Binder mutations against a bacterial UPF0235 protein

The target was the bacterial UPF0235 protein COW52_07215.

Target sequence: MFEFISKEDERGVTLKVRVQPGASRDEIIGVVEGALRIRLTSPPVEGAANKRCIRFLSKKLRIAQSRISILRGERSREKILRVQGLTSGEVRDRLSI

Starting binder: NKKKEKEAEERRKARIILEHYEKMLEDDEEITLEEVLEYLEETLELVGLGGDPERLERMKKEVREAQKRAERRRAERRAAQ

Predicted structure:
């Protein structure tokens, strides 16, 4: 089990994610301190970082945005996300980490 | 009155977004105008300000002008070295 995956069951996986806004590009930094660290080009407008995070991961994982939700940390840089319909191995492979 | 309040809120959000991407162009010499314009349009859609082509074109014009200002400042800094 990768450190950034806190739970896996038949319906999907739960991820620990840390978001760094203000980057010049959306990118995955890697896994640092047990969380998937992501840089985002998000302005300081309510909800923008969260929506951009979900969109970015949806593209990397090649799943619909509706299969990704924030369980905890909507107003925090440290978030717990739920990804439906993928195994931990599929998540690791599609994120190329 | 509610229509005016909604329009004012939308203008505020658009200004914040515009300023964010203008600063990105100034601070990051490697990012391209095309990348910033794509990020601008995507962000407007994500926050519910998409579907207004006149706003988008005005904001793109502002971003292009910001790129010109950033390039001038960089040229001035290089000339001063």
């Amino acid at each position: 089990m990768f450190e950034f995956i806190s739970k896996e069951d038949e319906r999907g996986v739960t991820l620990k994610v840390r978001v760094q806004p203000g980057a010049s590009r959306d990118e995955i930094i890697g896994v640092v301190e047990g969380a998937l660290r992501i840089r985002l080009t998000s302005p300081p407008v309510e909800g923008a970082a969260n929506k951009r995070c979900i969109r970015f991961l949806s593209k990397k994982l090649r799943i619909a945005q509706s299969r990704i939700s924030i369980l905890r940390g909507e107003r925090s840089r440290e978030k717990i996300l739920r990804v439906q319909g993928l195994t931990s191995g599929e998540v690791r492979d599609r994120l190329s980490i | 009155n509610k229509k005016k309040e909604k329009e004012a809120e939308e203008r505020r959000k658009a200004r914040i977004i515009l300023e964010h991407y203008e600063k990105m162009l100034e601070d990051d010499e490697e990012i391209t105008l095309e990348e910033v314009l794509e990020y601008l349009e995507e962000t407007l859609e994500l926050v519910g300000l998409g579907g207004d082509p006149e706003r988008l074109e005005r904001m793109k014009k502002e971003v292009r002008e910001a790129q010109k200002r950033a390039e001038r400042r960089r040229a001035e800094r290089r000339a001063a070295q």

Every structure and every effect on binding described here was a computational prediction, and none was measured.

Mutant 1. We began with Ile31Val, in the loop between the binder's first and second helices, where isoleucine rested against target Ser24. The mutation had a neutral predicted influence on binding, so the starting design remained the incumbent, the best design so far. Valine only grazed target Ser24 and Arg25, suggesting that close packing here contributed little.

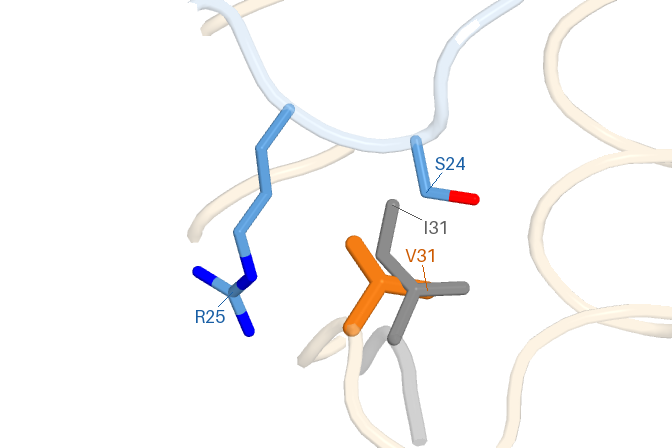
Ile31Val beside target Ser24 and Arg25, with the old side chain in gray, the new one in orange and target residues in blue. Each close-up shows one of several predicted models, with close polar atoms joined by dashes; some don't hold up in repeat predictions, and the text doesn't count them.

Mutant 2. His20Tyr changed a residue on the binder's first helix that lay against target Ser42 and Pro43. When it was modeled, the complex was stabilized, and this mutant became the incumbent. Tyrosine kept those contacts, extended to target Gly22 and Thr41, and hydrogen-bonded to the backbone of Ala23 and Ser42. The larger ring probably covered these target loops better while carrying a hydroxyl within reach of their backbone.

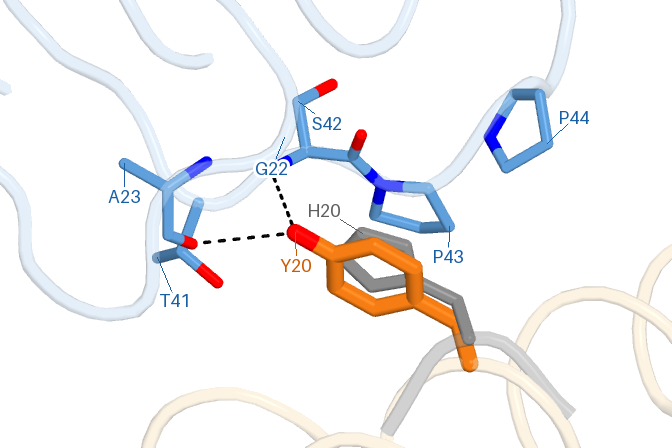
His20Tyr with target Gly22, Ala23 and Thr41 to Pro44.

Mutant 3. Asp28Lys reversed a charge in the binder's loop, where aspartate had a hydrogen bond to target Ser24 and a salt bridge to Arg25. This variant was about equal to the incumbent in predicted binding and was not kept. Lysine merely leaned on target Ser24. The lost polar contacts were apparently worth little, perhaps because water competes well for them on a loop.

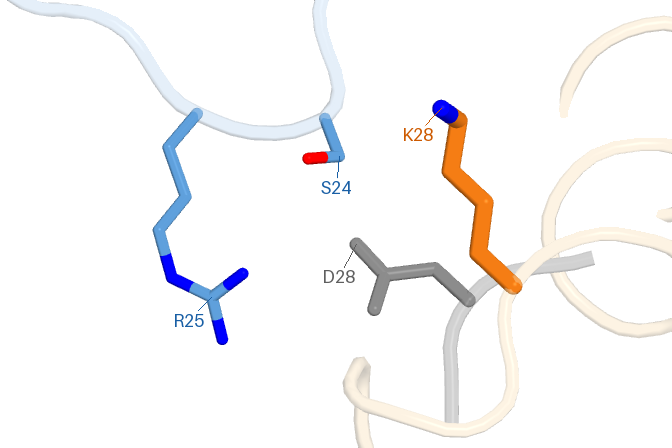
Asp28Lys with target Ser24 and Arg25.

Mutant 4. Next came Glu30Pro, at a binder loop residue whose backbone hydrogen-bonded to target Arg25. Its computed influence on binding was neutral, and the incumbent stayed. Proline preserved that bond, which evidently did not need the glutamate side chain. Elsewhere, binder Glu29 came against target Ser24, while binder Asp28 lost its hydrogen bond to Ser24 and binder Glu45 its salt bridge to target Arg55.

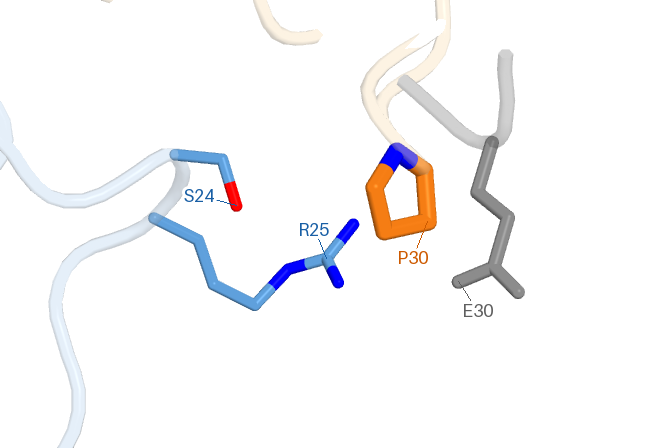
Glu30Pro with target Ser24 and Arg25.

Mutant 5. Tyr20Leu replaced the binder ring that packed on target Gly22 and Thr41 to Pro43 and bonded to the nearby backbone. In the model, the complex was severely destabilized, and we kept tyrosine. The mutant could not be placed on the target with confidence, so there were no new contacts to read. Leucine has neither a flat ring nor a polar tip, and hydrophobicity alone seemed insufficient.

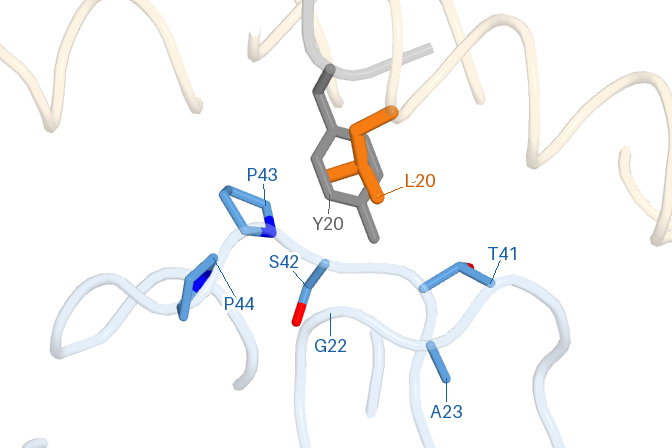
Tyr20Leu with target Gly22, Ala23 and Thr41 to Pro44.

Mutant 6. With Leu46Asp we moved to the binder's second helix, where leucine lay against target Lys51, Arg52 and Arg55 and made a backbone hydrogen bond to Lys51. This variant was predicted to be a much stronger binder and became the incumbent. Aspartate stayed against target Lys51 and formed a salt bridge with Arg55, while binder Tyr20 gained a hydrogen bond to target Thr41. This face of the target's helix is strongly positive, so a carboxylate probably suited it far better than a hydrocarbon.

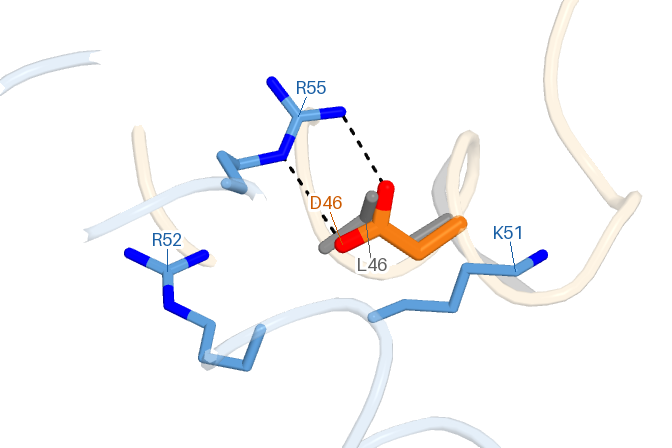
Leu46Asp with target Lys51, Arg52 and Arg55.

Mutant 7. Asp46Ser put a small, neutral side chain in place of the binder aspartate that touched target Lys51 and paired with Arg55. It strongly disfavored predicted binding, and aspartate stayed. Serine touched only target Ala48. Contacts also shifted along the binder's first helix, where Ile17 left target Val45 and Met24 left target Ser24. Being small and polar was apparently no substitute for the charge.

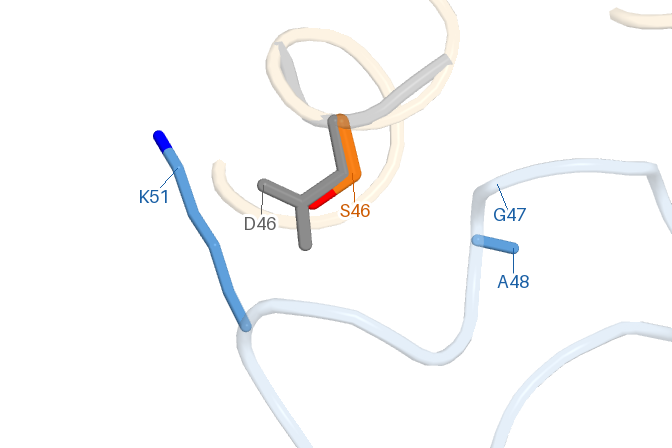
Asp46Ser with target Gly47, Ala48 and Lys51, the old binder laid onto the new pose.

Mutant 8. Tyr39Glu altered a residue on the binder's second helix that packed on target Thr41 and Arg52 and hydrogen-bonded to the backbone of Asp26. The modeled complex was greatly destabilized, so the mutation was dropped. Glutamate did form a salt bridge with target Arg52, but tyrosine's other contacts disappeared, as did that of binder Ile17 with target Val45. A charge may have been poorly accommodated so near target Asp26, even with an arginine to pair with.

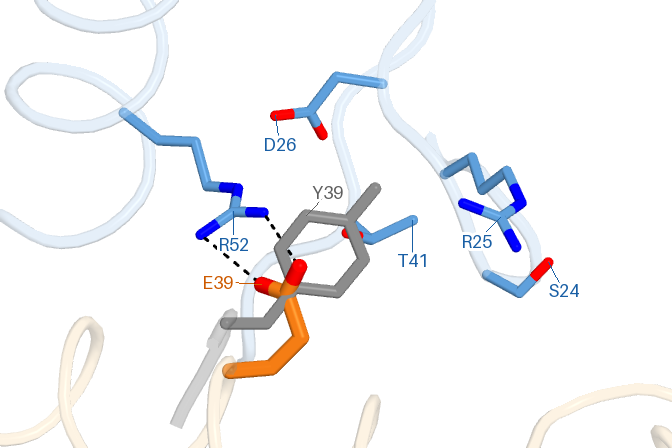
Tyr39Glu with target Ser24, Arg25, Asp26, Thr41 and Arg52.

Mutant 9. Glu30Leu returned to the binder loop residue that held target Arg25 through its backbone. The variant was essentially no different from the incumbent in expected binding, and we left it behind. Leucine kept the same bond, as proline had, so the side chain again seemed to matter little.

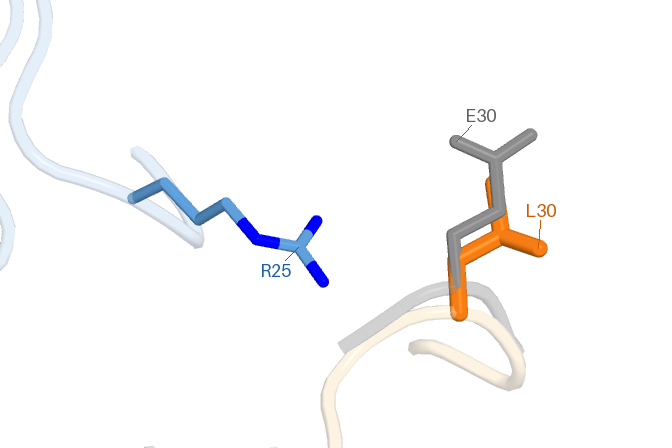
Glu30Leu with target Arg25.

Mutant 10. In Tyr20Gln, an amide replaced the binder tyrosine, which now lay on target Thr41, Ser42 and Pro43 and hydrogen-bonded to Thr41 and the Ser42 backbone. The mutation heavily disfavored computed binding and was discarded. Glutamine touched target Gly22 and Pro43 and bonded to the backbone of Ala23 and Thr41, but other contacts went, including the salt bridge from binder Glu35 to target Arg25. Hydrogen bonds apparently could not make up for the ring, and aromatic rings do stack well on proline.

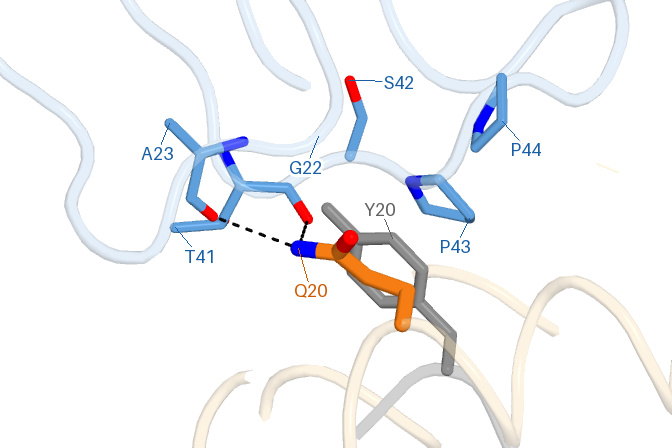
Tyr20Gln with target Gly22, Ala23 and Thr41 to Pro44.

Mutant 11. Asp46Trp put a large ring where the binder's aspartate met target Lys51 and Arg55. When it was modeled, the complex was destabilized, and the incumbent stood. Tryptophan spread across target Lys51, Arg52 and Arg55, much as leucine had, and binder Glu42 switched its salt bridge from Arg52 to Arg55. The broader packing presumably repaid only part of what the negative charge had provided.

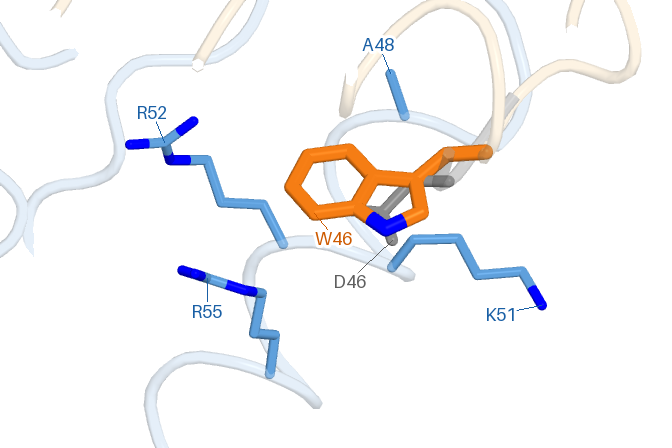
Asp46Trp with target Ala48, Lys51, Arg52 and Arg55.

Mutant 12. Tyr39Trp enlarged the binder ring that touched target Thr41 and Arg52 and bonded to the Asp26 backbone. This variant was predicted to be a far weaker binder, and we did not keep it. Of those partners, tryptophan retained only Arg52. Its bulk may have fitted poorly here, with no polar group placed to bond to the target's loops.

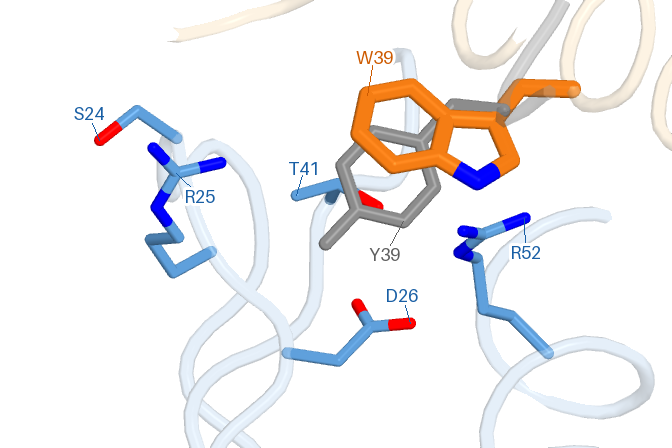
Tyr39Trp with target Ser24, Arg25, Asp26, Thr41 and Arg52.

Mutant 13. Tyr20Asn placed a short amide where the binder's tyrosine covered and hydrogen-bonded to the target's Thr41 to Pro43 stretch. It sharply disfavored predicted binding, and tyrosine remained. No reliable arrangement of the complex emerged. Taken with leucine and glutamine, the result suggested that this position depended on an aromatic ring.

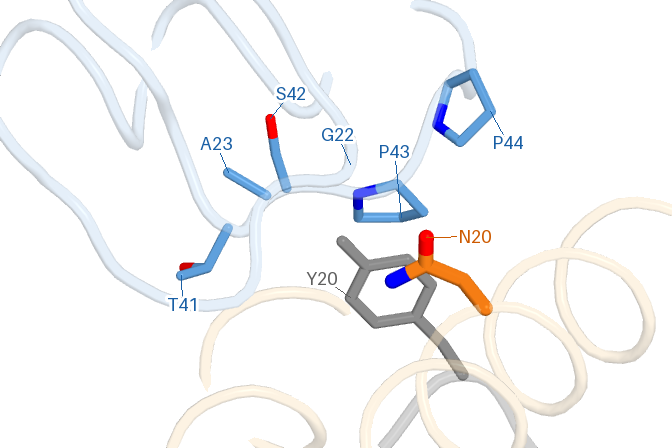
Tyr20Asn with target Gly22, Ala23 and Thr41 to Pro44.

Mutant 14. Glu42Arg reversed a charge on the binder's second helix, where glutamate formed salt bridges with target Arg52 and Lys59 and rested on Arg55. The modeled complex was strongly destabilized, and the incumbent was retained. Arginine still lay against target Arg55, now bringing positive charges close together, and the salt bridges were gone. Trading attraction for repulsion was the likely cause.

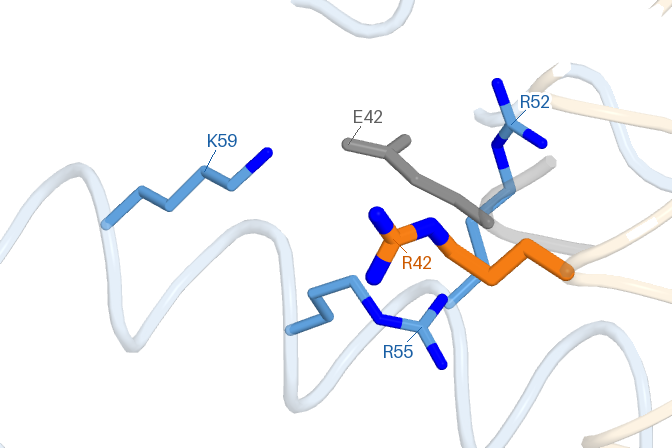
Glu42Arg with target Arg52, Arg55 and Lys59.

Mutant 15. Tyr39Gln put an amide in place of the binder tyrosine that reached target Asp26, Thr41 and Arg52. This variant was a stronger binder by prediction and became the incumbent. Glutamine hydrogen-bonded to target Thr41 and the backbone of Ser24, although binder Tyr20 gave up its own bond to Thr41. A slim, neutral side chain probably linked these target loops better than a ring did. Glutamate has nearly the same shape, but it is charged and cannot donate a hydrogen bond as the amide can.

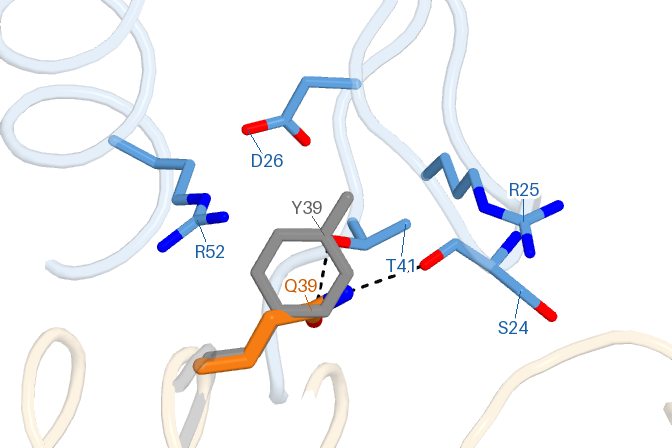
Tyr39Gln with target Ser24, Arg25, Asp26, Thr41 and Arg52.

Mutant 16. Asp46His exchanged the binder carboxylate beside target Lys51 and Arg55 for an imidazole. It greatly disfavored binding in the prediction, so aspartate was kept. Histidine packed on target Lys51, Arg52 and Arg55 without a salt bridge. Binder Glu45 lost its pairing with Arg55, while binder Glu42 gained one. Again the missing negative charge was the likeliest explanation.

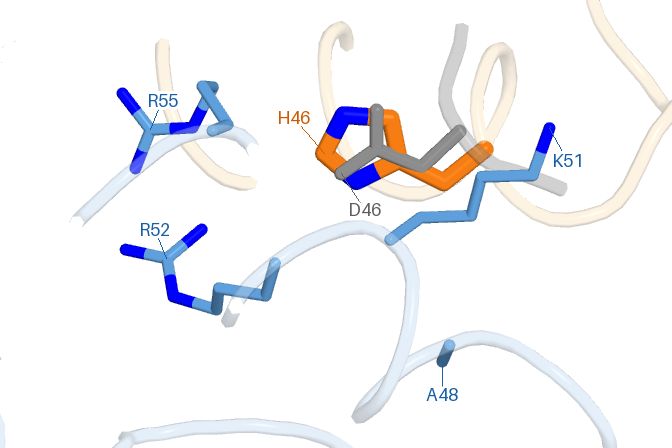
Asp46His with target Ala48, Lys51, Arg52 and Arg55.

Mutant 17. Lys13Tyr took us back to the binder's first helix, where lysine lay against target Val45. Modeling it left the complex severely destabilized, and the incumbent held. The mutant's position on the target was too uncertain to interpret. A rigid ring may have fitted worse than lysine's flexible chain, but the contacts did not explain the result.

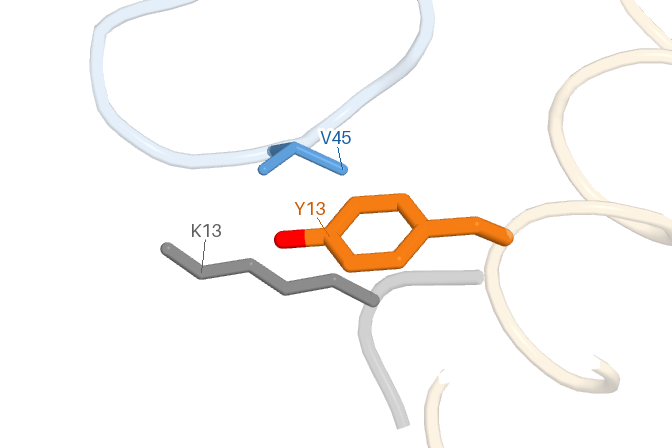
Lys13Tyr with target Val45, the variant laid onto the earlier design's pose.

Mutant 18. Glu42Ile put a branched hydrocarbon where the binder's glutamate paired with target Arg52 and Lys59 and touched Arg55. This variant was expected to bind far more weakly and was set aside. It yielded no trustworthy binding geometry. Since isoleucine adds no positive charge, losing the carboxylate may have been costly enough by itself.

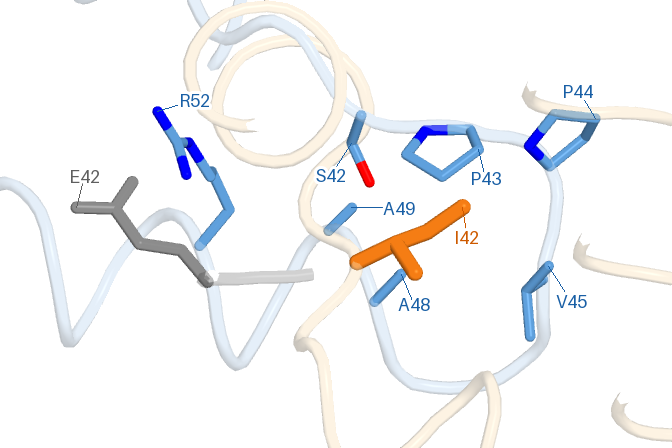
Glu42Ile with target Ser42 to Val45, Ala48, Ala49 and Arg52, the variant laid onto the earlier design's pose.

The best design overall was therefore mutant 15, carrying His20Tyr, Leu46Asp and Tyr39Gln. It was predicted to bind far better than the starting design, with a confidently modeled interface.

Final binder: NKKKEKEAEERRKARIILEYYEKMLEDDEEITLEEVLEQLEETLEDVGLGGDPERLERMKKEVREAQKRAERRRAERRAAQ

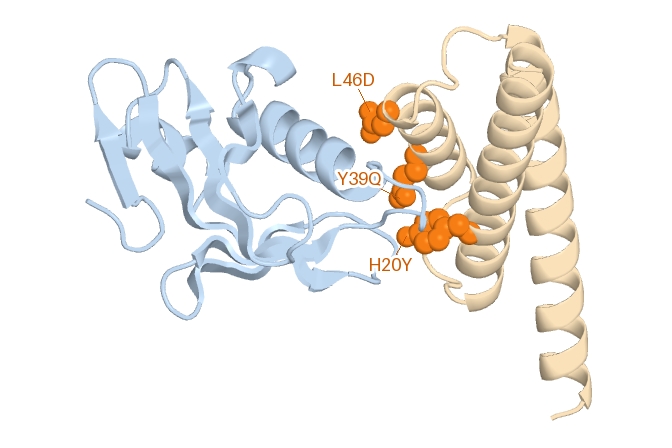
The whole final complex, with the target in pale blue, the binder in pale orange and side chains that differ from the start as orange spheres.

So what did this target want from a binder? Against its loop from Thr41 to Val45, the predictions favored an aromatic ring with a polar tip at binder position 20, where tyrosine surpassed histidine, and leucine and the amides fell far short. Binder Lys13, Ile16 and Ile17 packed around target Val45, though only Lys13 was varied. Between target Ser24 and Thr41, the predictions favored a neutral hydrogen-bonding side chain, glutamine, at binder position 39. The binder's loop was forgiving of the changes tried at positions 28, 30 and 31.

Against the target's basic helix, with Lys51, Arg52, Arg55 and Lys59, the predictions favored carboxylates, namely binder Glu42 and Asp46. They argued against neutral or positive replacements for those acids, against removing the ring at position 20, against tyrosine at 13, and against glutamate or tryptophan at 39. Negative charge was favored where it faced that cluster of basic residues, and neutral hydrogen bonding and close packing where the binder met the target's Thr41 to Val45 loop.